The target was nicotinic acid mononucleotide adenyltransferase from Mesonia.

Target sequence: MKNLILGTFLLAGITLFAQNTSPDFEQEDTLIRGTFYYEDGAVKQEGTYKDGKLHGQWVMYAPDGSKMAIAHYEKGKKVGLWFYYQDQGLTQINYTDNRVAEVSEWKDRNIVYSQSNN

Starting binder sequence: MTAEELFAEYVKVIDKIVEKLPKSKQKEAKRDMEIRAKFMIKETIKAGENPRESLEDYLDFMADFVAYQNQ

Modelled complex:
């Protein structure tokens, strides 16, 4: 009478995946998607590159998976709306070609600061 | 200037940014920033783009982000 040890393959497979947290770079149409990880495998930040330059939306995550920041790039330059999330607040920056056009801050869902640059 | 020489130049900039982080985060941040810098240099050169401009824009962002985290 024999019993096969069938579960051993599954356990070995699980341990291999749990140890690899190196960044990924995957071709995505004309862009390359980069994904960076915490040691436990949770996504730390992700976004795309065009021609080796930051491009499109980039998202940064806290270890618990909540968003810490949302950024936008075009040809490596900061553009559009950027959001920095805080415990009880939010900072919004509007960029034009790396230059701050406007900064707005909210605390407890009320604006507490707003400044526009020409 | 070779890709290796350009990377070596920017490692010094990366180290200055990283040292402003909490010590427990420095090793991981340095690894990620170096991997990203190598990738960006390789891809911008392959595309005929300027790797210096791309890296400086990225490193300026990282310097600002580290300063934000220290508030």
């Amino acid at each position: 009478m024999k019993n096969l040890i069938l579960g051993t393959f599954l356990l070995a497979g699980i341990t291999l995946f749990a140890q690899n947290t190196s960044p990924d770079f995957e071709q995505e149409d004309t862009l390359i998607r980069g994904t960076f990880y915490y040691e436990d495998g949770a996504v730390k930040q992700e976004g795309t590159y065009k021609d080796g330059k930051l491009h499109g939306q980039w998202v940064m995550y806290a270890p618990d998976g909540s968003k810490m920041a949302i950024a936008h790039y075009e040809k490596g330059k900061k553009v559009g709306l950027w959001f920095y999330y805080q415990d009880q607040g939010l900072t919004q920056i509007n960029y034009t070609d790396n230059r701050v056009a406007e900064v707005s801050e909210w605390k407890d869902r009320n604006i507490v600061y707003s400044q526009s640059n020409n | 200037m070779t890709a290796e020489e350009l990377f070596a130049e920017y490692v010094k900039v990366i180290d200055k940014i990283v040292e402003k982080l909490p010590k427990s985060k420095q090793k991981e941040a340095k690894r990620d920033m170096e991997i990203r810098a190598k990738f960006m240099i390789k891809e911008t050169i392959k595309a005929g783009e300027n790797p210096r401009e791309s890296l400086e824009d990225y490193l300026d962002f990282m310097a600002d982000f580290v300063a934000y985290q220290n508030q």

All structures and effects on binding described here were predicted computationally, and none was measured.

## Round 1: D57→Q

The predicted effect of D57→Q, in the binder's third helix, was positive. The aspartate had touched target G76, formed a salt bridge with K77 and hydrogen-bonded to N98. Glutamine instead lay against target K78 and N98, while binder E53 picked up the N98 hydrogen bond. The longer, neutral side chain may have fitted this loop surface better, and the mutation entered the baseline, the best design so far.

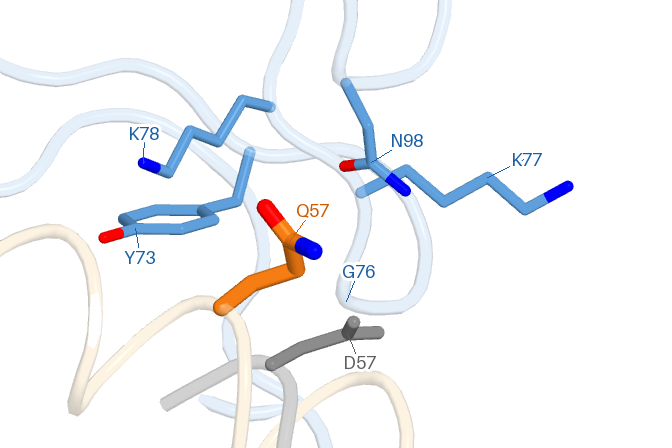
D57→Q near target G76, K77, K78 and N98, with the old side chain gray, the new one orange and target residues blue. Dashes in these pictures mark polar contacts in a single prediction; the text goes by what most predictions agree on, which may be fewer bonds.

## Round 2: T44→S

Compared with the baseline, T44→S in the second helix gave equivalent predicted binding. Threonine had rested on target G52, whereas serine hydrogen-bonded to the backbone of target D51. One small contact apparently compensated for the other, and threonine was retained.

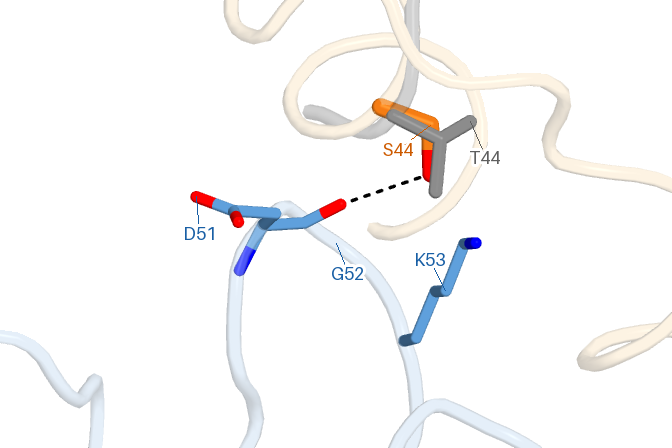
T44→S beside target D51, G52 and K53.

## Round 3: Y68→F

Following Y68→F, late in the third helix, the binder was expected to bind as tightly as the baseline. Tyrosine had contacted target Y84, Q86 and T91, hydrogen-bonding to the last two. Phenylalanine, lacking the hydroxyl, touched only Q86, so those bonds seemed to contribute little. Tyrosine stayed.

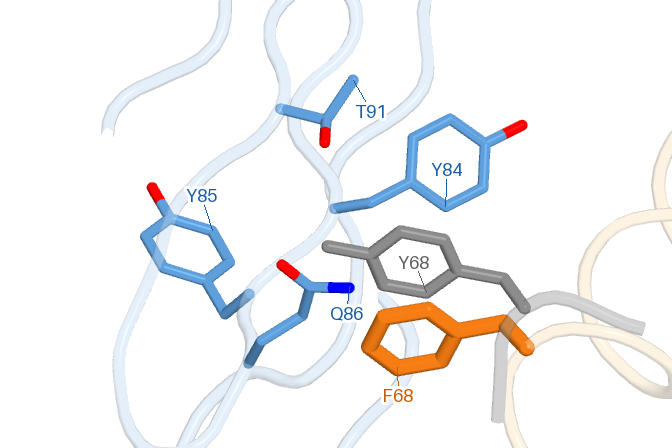
Y68→F with target Y84, Q86 and T91.

## Round 4: D64→E

The computed effect of D64→E was neutral. From the third helix, aspartate had only grazed target K78 and Y84. The longer glutamate also brushed target Y95 but made no firm contact, and it was not adopted.

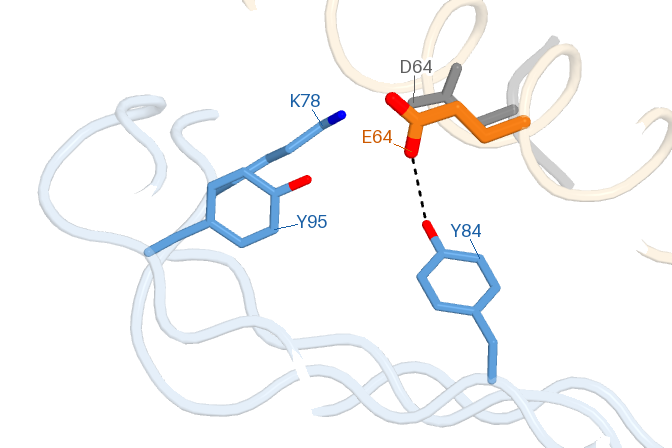
D64→E near target K78, Y84 and Y95.

## Round 5: Y58→L

Against the baseline, Y58→L in the third helix was predicted to bind equivalently. Tyrosine had leaned on target L54, while leucine had no lasting contact with the target. Gains elsewhere, including binder F61 against target Q45, may have offset this and other losses. The baseline was unchanged.

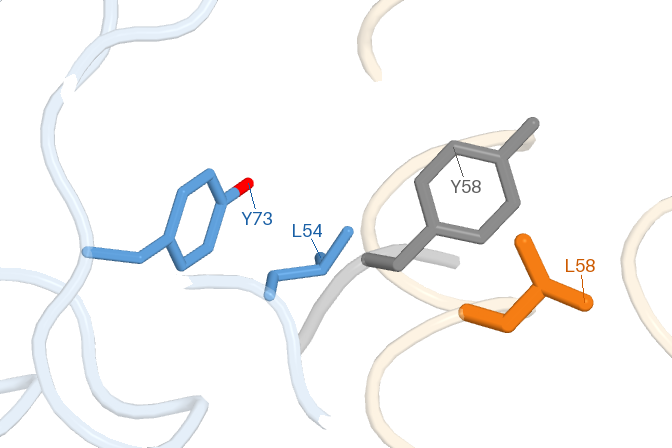
Y58→L near target L54 and Y73.

## Round 6: K12→P

After K12→P, in the first helix, the binder was predicted to hold the target more tightly. Neither residue made steady contact with the target. Elsewhere, binder T44 met target K53, binder E53 paired with target K77 and binder D64 settled against target Y84, although binder Y68 lost its hydrogen bond to target Q86. Proline usually disturbs helices and may have shifted the fold, but local contacts could not explain the gain. The mutation was carried forward.

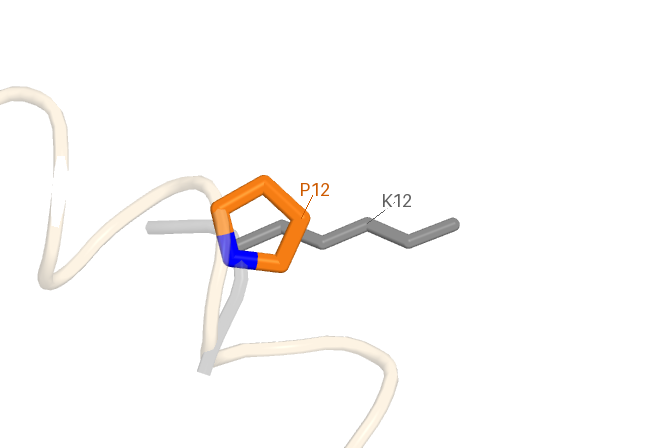
K12→P, with no target residue close enough to be drawn.

## Round 7: S54→W

The modelled effect of S54→W was strongly negative. This third-helix serine had nestled against target K53 and G76 and hydrogen-bonded to the backbone of target L54. Tryptophan added a contact with target K75 but lost that bond, and binder E53 lost its links to target K77 and N98. The large ring probably crowded a close-fitting site, and it was discarded.

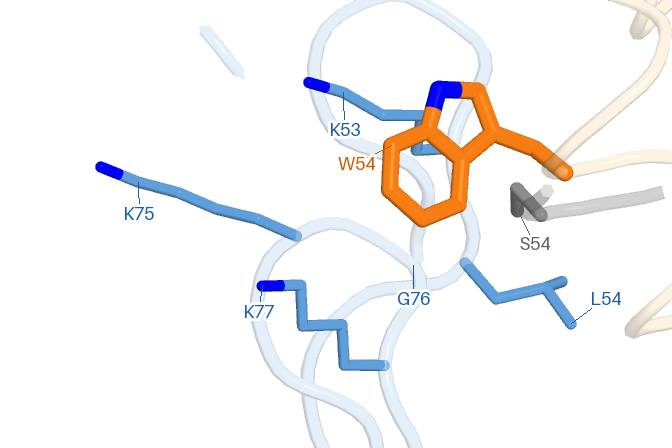
S54→W among target K53, L54, K75 and G76.

## Round 8: D64→I

Relative to the baseline, D64→I left predicted binding about the same. Aspartate by now rested on target Y84, and isoleucine did likewise. As with glutamate, the position appeared indifferent to the change, even with its charge removed. Aspartate remained.

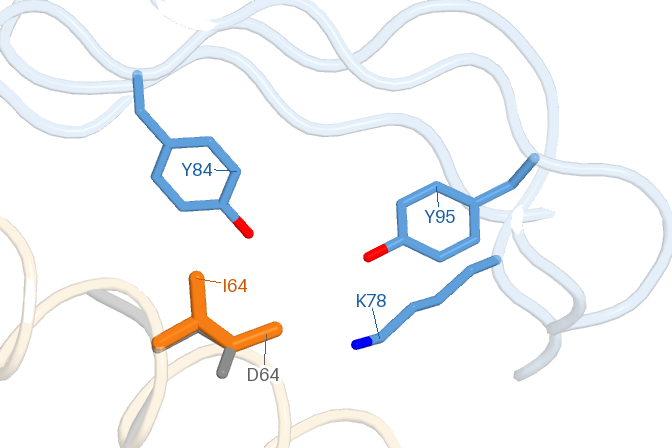
D64→I near target K78, Y84 and Y95.

## Round 9: E43→A

With E43→A in the second helix, the binder was expected to bind far less tightly. Glutamate had made only glancing contact with target I32, D51 and G52, and alanine still skimmed the last two. So small a local difference did not account for the result, although binder E53 again lost its bonds to target K77 and N98, hinting at a wider shift. The mutation was dropped.

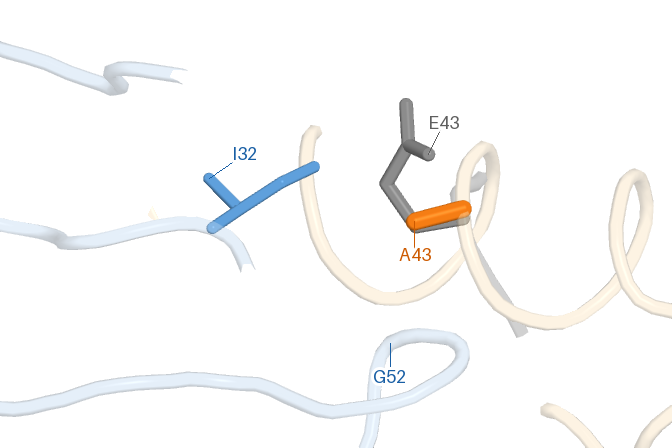
E43→A near target I32 and G52.

## Round 10: Q57→H

The predicted effect of Q57→H was strongly negative. Histidine hydrogen-bonded to target N98 and the G76 backbone, but gave up glutamine's packing against target K78 and N98. Binder E53 also lost its bonds to target K77 and N98. Like the original aspartate, the ring may have been less able than a long, flexible amide to lie along K78 and leave N98 available. Glutamine was kept.

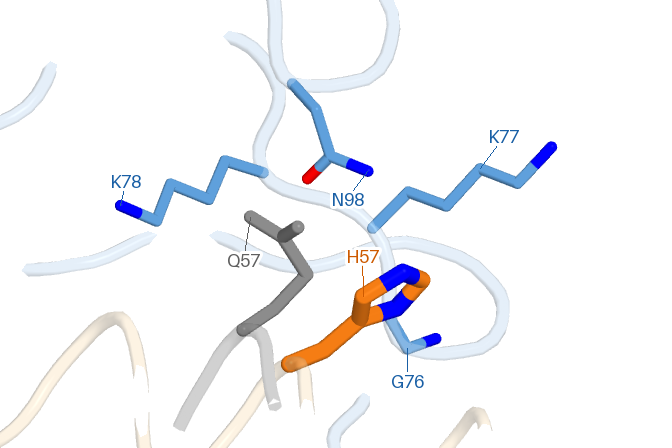
Q57→H with target G76, K77, K78 and N98.

## Round 11: R36→Q

Compared with the baseline, R36→Q in the second helix gave stronger predicted binding. Arginine had stretched across target F36, Y49 and W58 and hydrogen-bonded to Q45. Glutamine retained F36 and Y49 and formed a hydrogen bond to the latter. Binder I35 also reached target F36, and binder T44 bonded to the target D51 backbone. A shorter, uncharged side chain plausibly let the helix sit better on these aromatic strands, and the mutation joined the baseline.

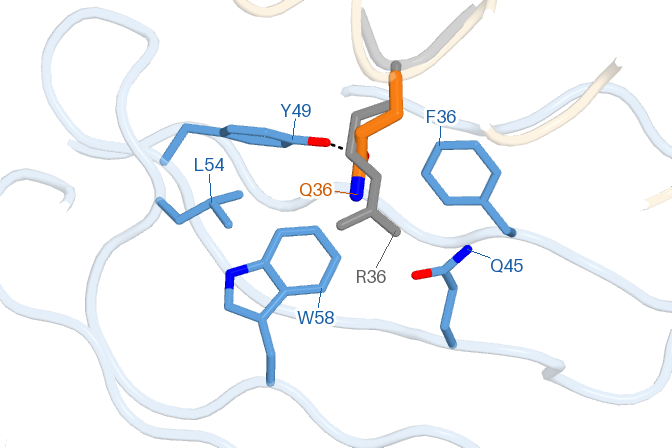
R36→Q with target F36, Q45, Y49 and W58.

## Round 12: S54→I

Following S54→I, the binder was predicted to bind less tightly. Isoleucine kept the contact with target K53 but lost target G76 and serine's bond to the target L54 backbone. Binder T44 also lost its backbone bonds to target D51 and G52. Together with the tryptophan result, this suggested a site suited to a small hydrogen-bonding residue, and serine stayed.

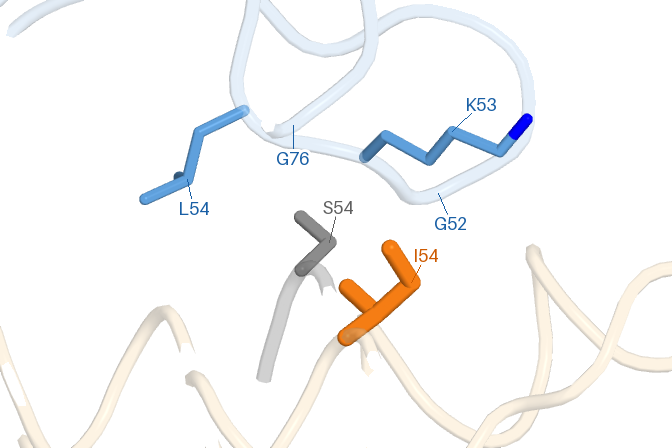
S54→I among target G52, K53, L54 and G76.

## Round 13: Y68→K

The computed effect of Y68→K was neutral. Lysine covered target Y84, Q86 and T91 as tyrosine had, presumably with its long hydrocarbon stem. Its backbone gained a hydrogen bond to target Q86, while binder Q71 lost one to the same residue. An aromatic ring thus seemed unnecessary here, though the baseline kept tyrosine.

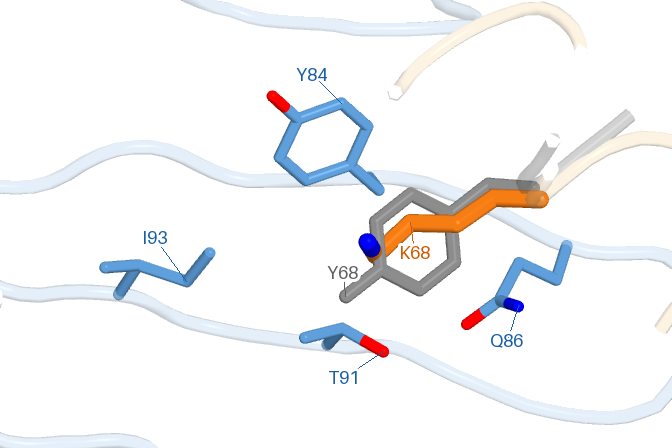
Y68→K with target Y84, Q86 and T91.

## Round 14: M40→K

Against the baseline, M40→K in the second helix was predicted to be far weaker. Methionine had packed against target Y49 and L54. With lysine, the complex could not be modelled with confidence, so no new contacts could be assigned. Placing a charge on this hydrophobic patch was the likely cost, and the mutation was rejected.

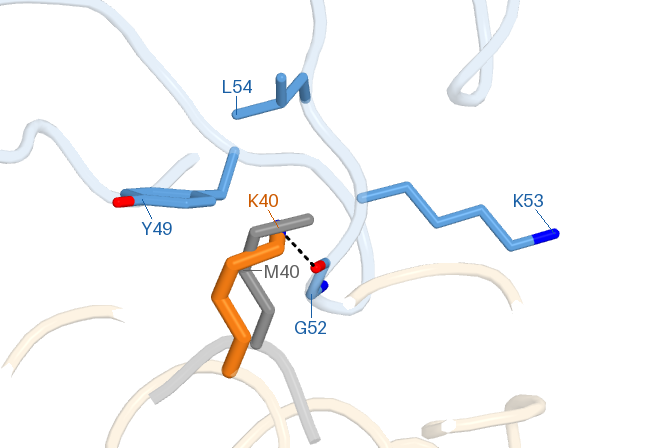
M40→K near target Y49 and L54.

## Round 15: T44→N

After T44→N, the binder was expected to bind about as tightly as before. Threonine had hydrogen-bonded to the backbone of target D51 and G52 and touched K53. Asparagine kept the G52 bond and formed another to target K53. Like serine, it seemed to offer this loop an alternative small polar partner, and it was not carried forward.

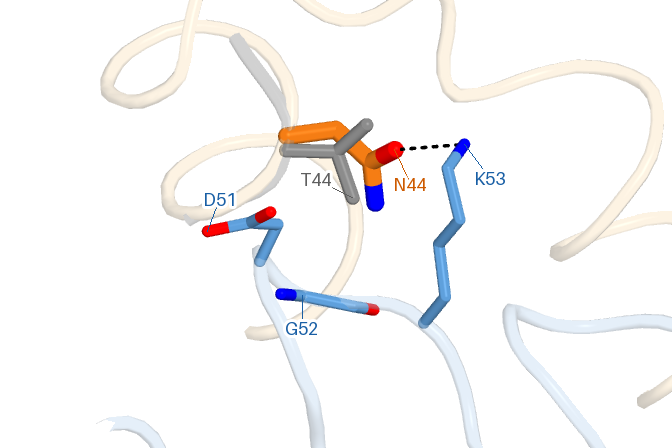
T44→N beside target D51, G52 and K53.

## Round 16: E28→P

The modelled effect of E28→P, early in the second helix, was neutral. Glutamate had formed a salt bridge with target K44, which proline scarcely reached. The bridge may have been dispensable because binder D32 also paired with that lysine. Glutamate was retained.

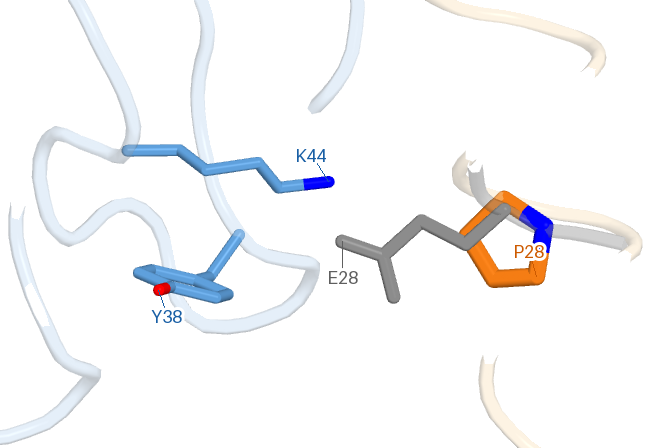
E28→P near target Y38 and K44.

## Round 17: E43→R

Relative to the baseline, E43→R gave equivalent predicted binding. Arginine, like glutamate, only brushed target I32, D51 and G52. Since charge reversal was tolerated and alanine was not, side-chain length may have mattered more than charge. The baseline stood.

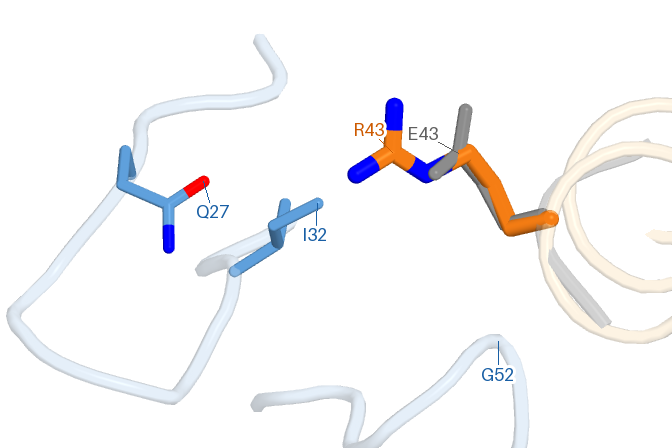
E43→R near target Q27, I32 and G52.

## The resulting design

The best design combined D57→Q, K12→P and R36→Q. It was predicted to bind far better than the starting binder, and its interface was modelled with confidence.

Final binder sequence: MTAEELFAEYVPVIDKIVEKLPKSKQKEAKRDMEIQAKFMIKETIKAGENPRESLEQYLDFMADFVAYQNQ

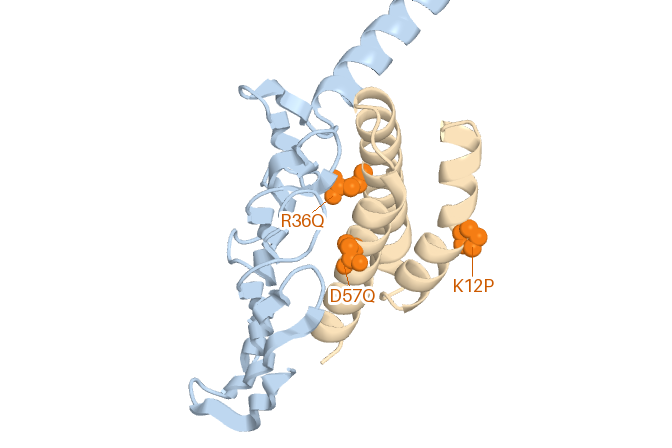
The whole final complex, with the target pale blue, the binder pale orange and side chains differing from the start shown as orange spheres.

## What the target wants from a binder

The predictions favored hydrophobic side chains on the target's strands. In the second helix, binder I35, F39 and M40 covered target P23, F25, I32, F36, Y49 and L54. In the third, binder F61 and F65 covered target M60, M68, A69, W82 and Y84. Of these binder residues only M40 was varied, and lysine there was strongly disfavored.

Among the polar positions, the predictions favored glutamine at binder position 36, against target F36 and Y49, and at 57, against target K78 and N98. Position 54 did best with a small serine that bonded to the target backbone, and position 44 accepted any of the small polar residues tried. Position 43 appeared to need a long side chain of either charge. Binder E53 was never mutated, but its bonds to target K77 and N98 disappeared in several designs predicted to be much weaker. Proline at 12 was favored for reasons that remained unclear, while positions 28, 58, 64 and 68 tolerated the substitutions tested.

On these predictions, a binder should avoid a charge at 40, bulk at 54, histidine at 57 and truncation to alanine at 43.